Q: What surface of the target does the binder cover? The target is a bacterial nucleotidyltransferase, and the binder is a nanobody.

Target sequence: MFIEDRPRNWKIRIQDILKCIARIQEYTSGLSLDDFQKDTLRIDAVIRNLEIIGEAASHIPIEIQQKYPDLAWFEMRGMRNIMAHEYFGVSISIIWQTIKRDLAPLAEGMNEILRQEK

Starting nanobody: EVQLVESGGGVVQPGRSLRLSCAASGFRLRISELHWVRQAPGKGLEWIGNIMYEGITEYNPSLKSLVTISRDDSTNTLYLQMNSLRAEDTAIYYCARRFSLSGIVNGQIRFDSWGKGTLVTVSS

A: It covers a mostly helical face, where the target's hydrophobic M76, M79 and I82 lie among acidic D70, E75, D102, E108 and E112 and basic R101. All structures and binding outcomes here come from computer prediction, and none is measured experimentally. Residues are numbered sequentially along each chain, without an antibody numbering scheme.

Q: What does R to T at position 28, in the nanobody's CDR1, do?

A: Predicted binding is essentially unchanged, so the starting design remains the current lead. R28 forms salt bridges with target D70 and E112. Threonine gives these up but keeps the backbone hydrogen bond to D70.

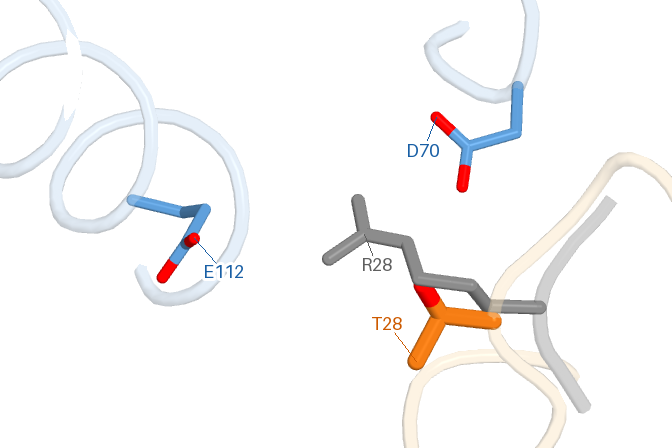
R to T at position 28 is shown with target D70 and E112, with the old side chain gray, the new one orange and target residues blue. Dashes in these pictures mark polar contacts in a single prediction; the text follows the consensus of the predictions, so the two can differ.

Q: And L to F at position 101, in CDR3?

A: The predicted effect is positive, and this mutant becomes the current lead. Leucine rests against target A72, E75, M76 and D102. Phenylalanine leaves A72 and E75 and adds M79, T98, L103 and L106, while preserving the backbone hydrogen bond to D102. The larger ring probably fills this mostly hydrophobic patch better.

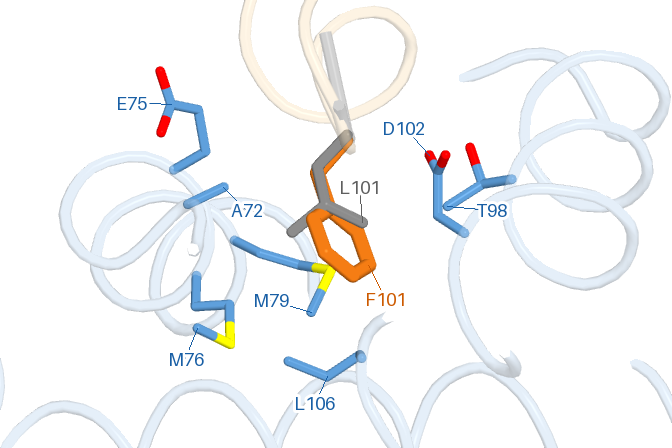
L to F at position 101 is shown among target residues including M76, M79, T98 and L106.

Q: What about G to F at position 103, in the same loop?

A: Predicted binding is reduced. Glycine only grazes target I94, and phenylalanine does no more. Although binder I104 gains contact with target M83, the ring seems to add bulk without finding a place to settle.

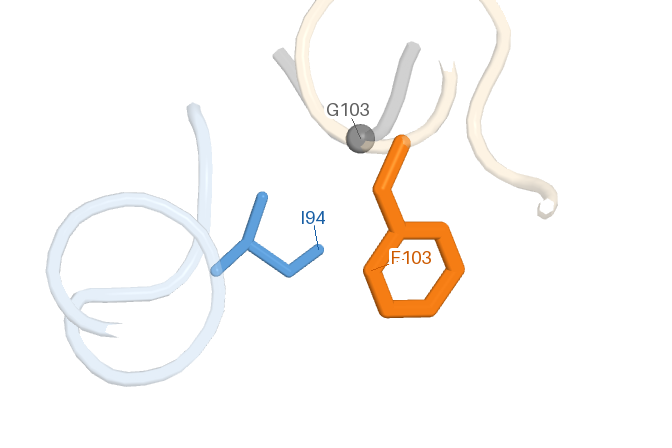
G to F at position 103 appears beside target I94.

Q: How does R to T at position 28 fare now that the binder carries F101?

A: This time the predicted effect is negative. Again the salt bridges to target D70 and E112 disappear and the backbone hydrogen bond stays. The contacts do not explain why the same loss matters more here.

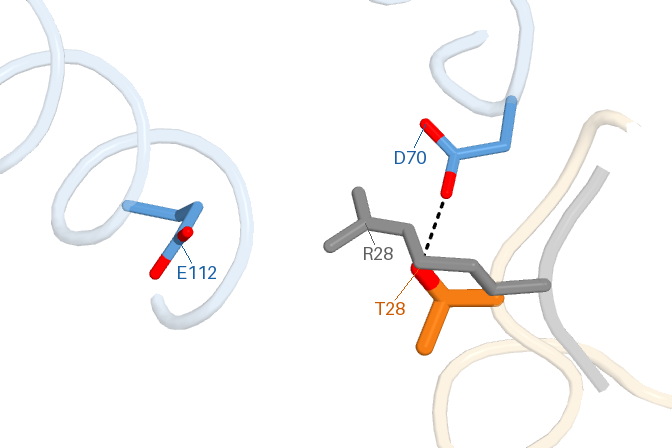
R to T at position 28 is drawn with target D70 and E112.

Q: What happens with G to E at position 103?

A: Predicted binding is greatly improved, making this the current lead. Where glycine merely brushes target I94, glutamate forms a salt bridge with target R101, and binder S100 gains a hydrogen bond to target D102. The new carboxylate also lies near acidic D102, but the attraction apparently outweighs that repulsion. Since phenylalanine hurts here, charge is a likelier explanation than size.

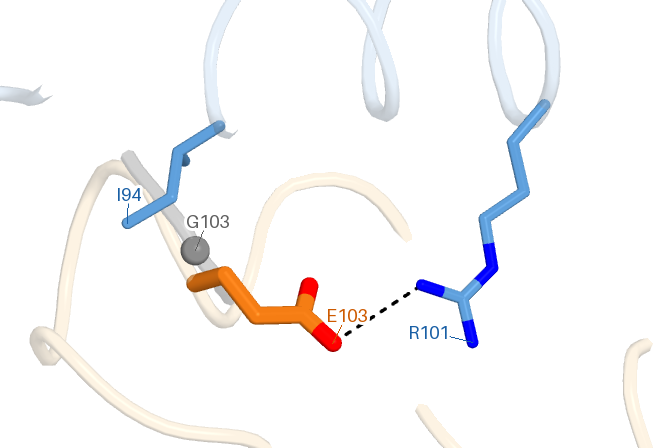
G to E at position 103 is shown with target I94 and R101.

Q: And F to V at position 101?

A: The predicted effect is strongly negative. F101 nestles among target M76, M79, T98, D102, L103 and L106, whereas the valine mutant cannot be placed reliably on the target, so its contacts are unknown. A short, branched side chain plausibly cannot reach far enough to anchor the loop.

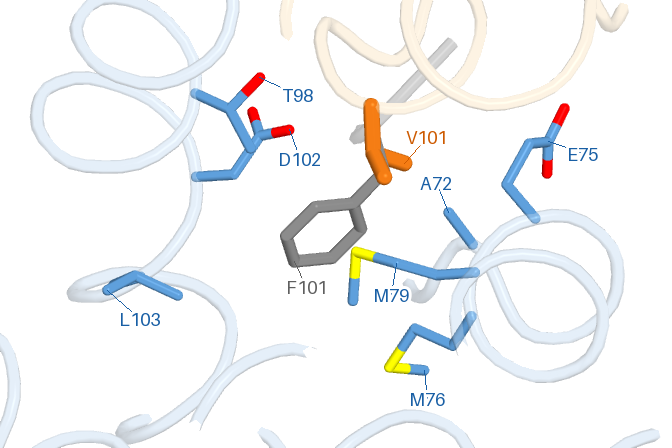
F to V at position 101 appears among target residues including M76, M79, T98 and L103.

Q: What does R to S at position 30, in CDR1, do?

A: It reduces predicted binding. R30 makes a salt bridge with target E108, while serine has no lasting contact with the target. Binder Y53 also loses its hydrogen bond to E108, suggesting that the long, basic side chain helps organize this part of the interface.

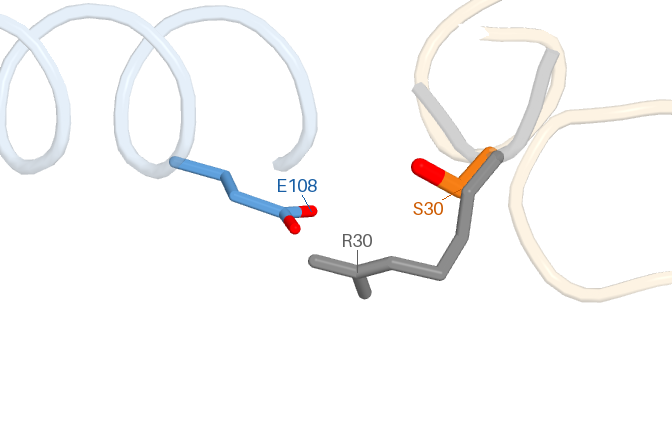
R to S at position 30 is drawn beside target E108.

Q: How about N to E at position 50, in CDR2?

A: The predicted effect is negative. Asparagine hardly reaches target R101 and glutamate forms a salt bridge with it, so the contacts alone do not account for the result. One possibility is that, with binder E33 and E103 already near R101, another acid crowds like charges together.

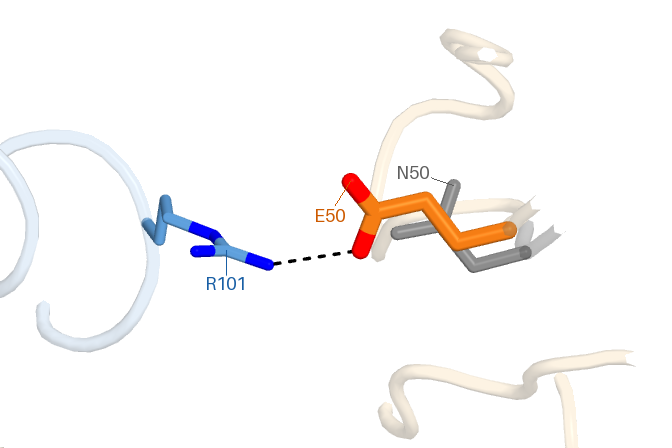
N to E at position 50 is shown next to target R101.

Q: What about F to A at position 99 together with S to A at position 100, both in CDR3?

A: Predicted binding is much improved, and this mutant is now the current lead. At position 99, alanine keeps the ring's contact with target E75 but drops A72. At position 100, it still lies against target D102, without serine's hydrogen bond.

Elsewhere, binder R28 settles against target E112, binder S102 meets target E75, and binder I104 shifts from target M79 and I82 to I95. Smaller side chains may let the loop seat more comfortably, but neither substitution can be credited alone.

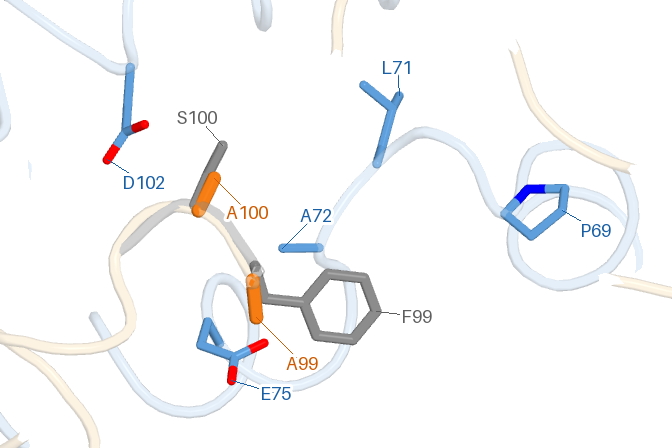
F to A at position 99 and S to A at position 100 appear with target P69, L71, A72, E75 and D102.

Q: And A to S at position 99?

A: Predicted binding is about unchanged, so the current lead keeps alanine. Either small residue sits against target E75, and the hydroxyl brings no evident benefit.

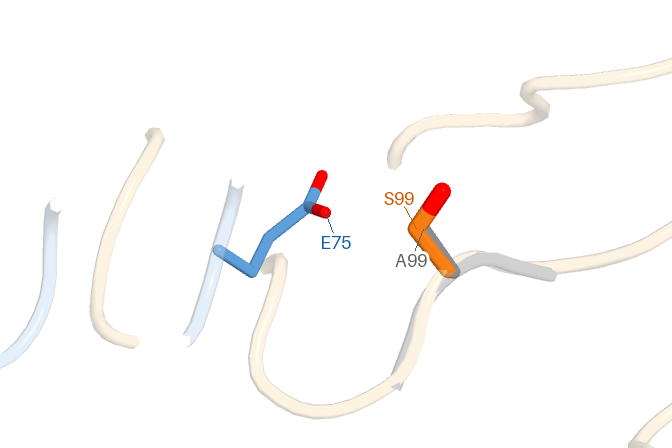
A to S at position 99 is drawn with target E75.

Q: What comes of H to F at position 35, in CDR1?

A: The predicted effect is roughly neutral, and histidine stays. It has no consistent contact with the target, and phenylalanine only skims target R101, probably too lightly to matter.

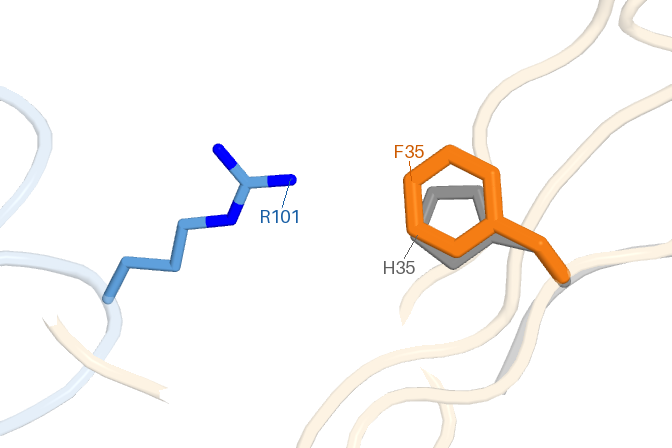
H to F at position 35 is shown near target R101.

Q: How does E to W at position 33, in CDR1, fare alongside A to Y at position 99?

A: Predicted binding is sharply reduced. E33 forms a salt bridge with target R101, despite lying near acidic D102. Tryptophan instead leans on R101 and hydrogen bonds to D102. Tyrosine, like alanine, touches target E75, but binder S102 loses its contact there, and binder I104 returns from target I95 to M79 and I82. The lost charge pair, the added bulk or both could be responsible.

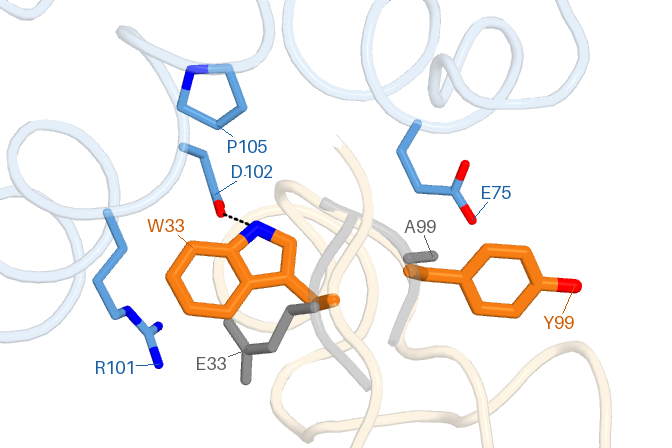
E to W at position 33 and A to Y at position 99 appear with target E75, R101, D102 and P105.

Q: And A to L at position 99 combined with F to Y at position 101?

A: The pair has a large negative predicted effect. Leucine maintains contact with target E75. Tyrosine keeps target M76, M79 and D102 but trades T98, L103 and L106 for A72 and E75. Among other shifts, binder V2 leaves target P69 and binder A100 leaves target D102. The hydroxyl may suit the hydrophobic patch poorly, or leucine may displace the loop, and this mutant cannot separate those possibilities.

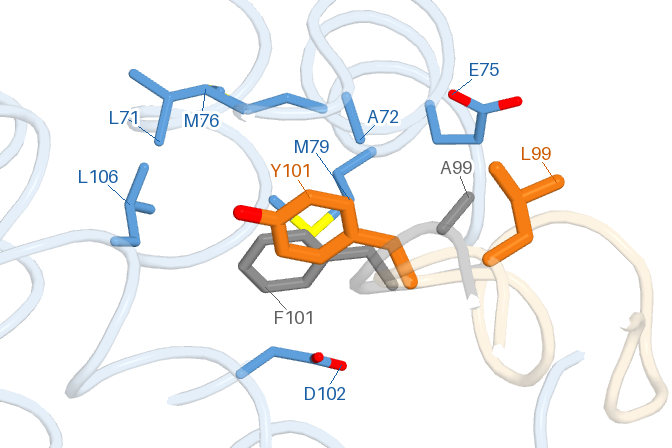
A to L at position 99 and F to Y at position 101 are drawn with target residues including A72, E75, M76 and M79.

Q: What does F to R at position 27, in CDR1, do?

A: Predicted binding is reduced. Phenylalanine rests on target D70. Arginine touches target Y68, hydrogen bonds to Q116, pairs with E112 and makes a backbone hydrogen bond to D70. Meanwhile, binder R28 swaps its salt bridge with target D70 for bridges to E108 and E112, and approaches the like-charged target R115. That rearrangement may cost more than the new contacts provide.

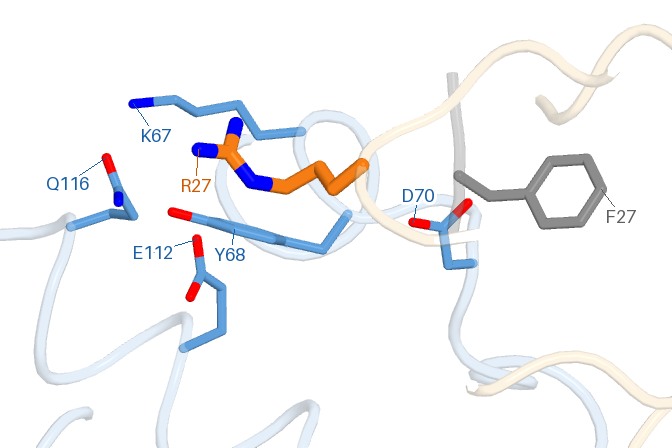
F to R at position 27 is shown with target K67, Y68, D70, E112 and Q116, with the old binder overlaid on the new pose.

Q: How about A to R at position 100?

A: It leaves predicted binding essentially unchanged and is not carried forward. Alanine simply touches target D102. Arginine adds a salt bridge there, contact with target P105 and a hydrogen bond to the backbone of target R101. The cost of immobilizing a flexible, charged side chain and stripping away its water may cancel these gains.

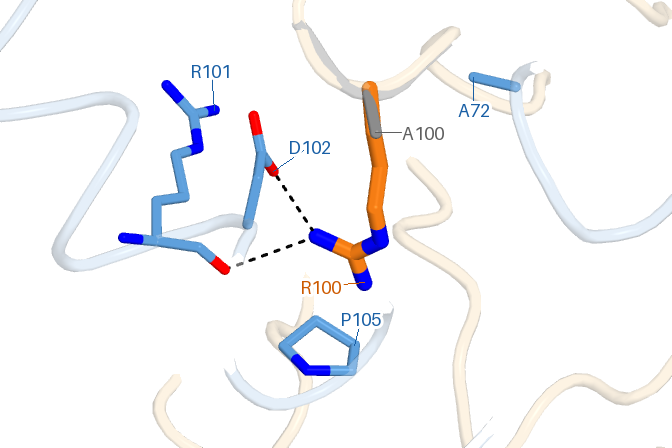
A to R at position 100 appears with target A72, R101, D102 and P105.

Q: And M to Q at position 52, in CDR2?

A: The predicted effect is about neutral, so methionine remains. Either side chain makes only glancing contact with target R101, which may be why polarity matters little here. Binder R28 loses its packing against target E112 without an apparent penalty.

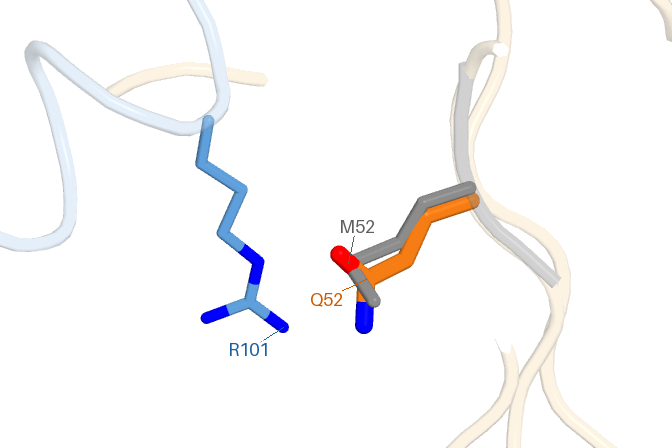
M to Q at position 52 is drawn beside target R101.

Q: Which design comes out best overall?

A: It is the mutant carrying F to A at position 99, S to A at position 100, L to F at position 101 and G to E at position 103. Its predicted binding is greatly improved over the start, and its interface is modelled with confidence.

Final nanobody: EVQLVESGGGVVQPGRSLRLSCAASGFRLRISELHWVRQAPGKGLEWIGNIMYEGITEYNPSLKSLVTISRDDSTNTLYLQMNSLRAEDTAIYYCARRAAFSEIVNGQIRFDSWGKGTLVTVSS

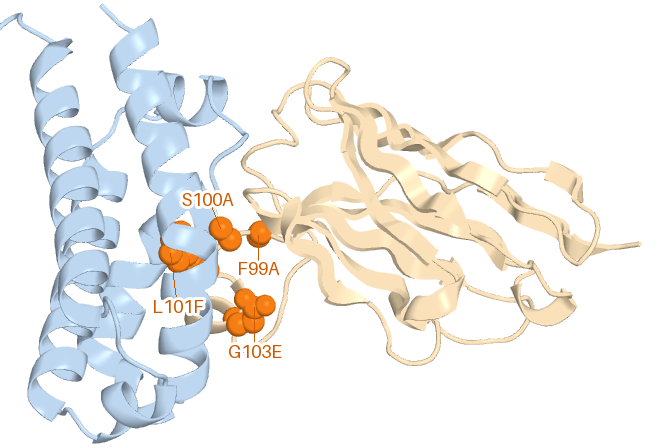
The whole final complex is shown with the target pale blue, the binder pale orange and the side chains that differ from the start as orange spheres.

Q: What does this target want from a binder?

A: The predictions favor a hydrophobic anchor surrounded by well-placed charges. Phenylalanine at binder position 101 fits against target M76, M79, L103 and L106. Glutamate at binder position 103 pairs with target R101, as does binder E33. Arginines at binder positions 28 and 30 meet target D70 and E108, although the value of R28 depends on the surrounding sequence. Alanine or serine suits binder position 99, while position 100 accepts alanine or arginine.

On the binder, the predictions disfavor smaller aliphatic residues at 101, phenylalanine at 103, an extra acid at 50, arginine at 27 and serine at 30. Bulk at 99, tryptophan at 33 and tyrosine at 101 are also suspect, though they are assessed only in paired substitutions. An added salt bridge does not by itself improve predicted binding, so each needs weighing against nearby charges and the contacts it displaces.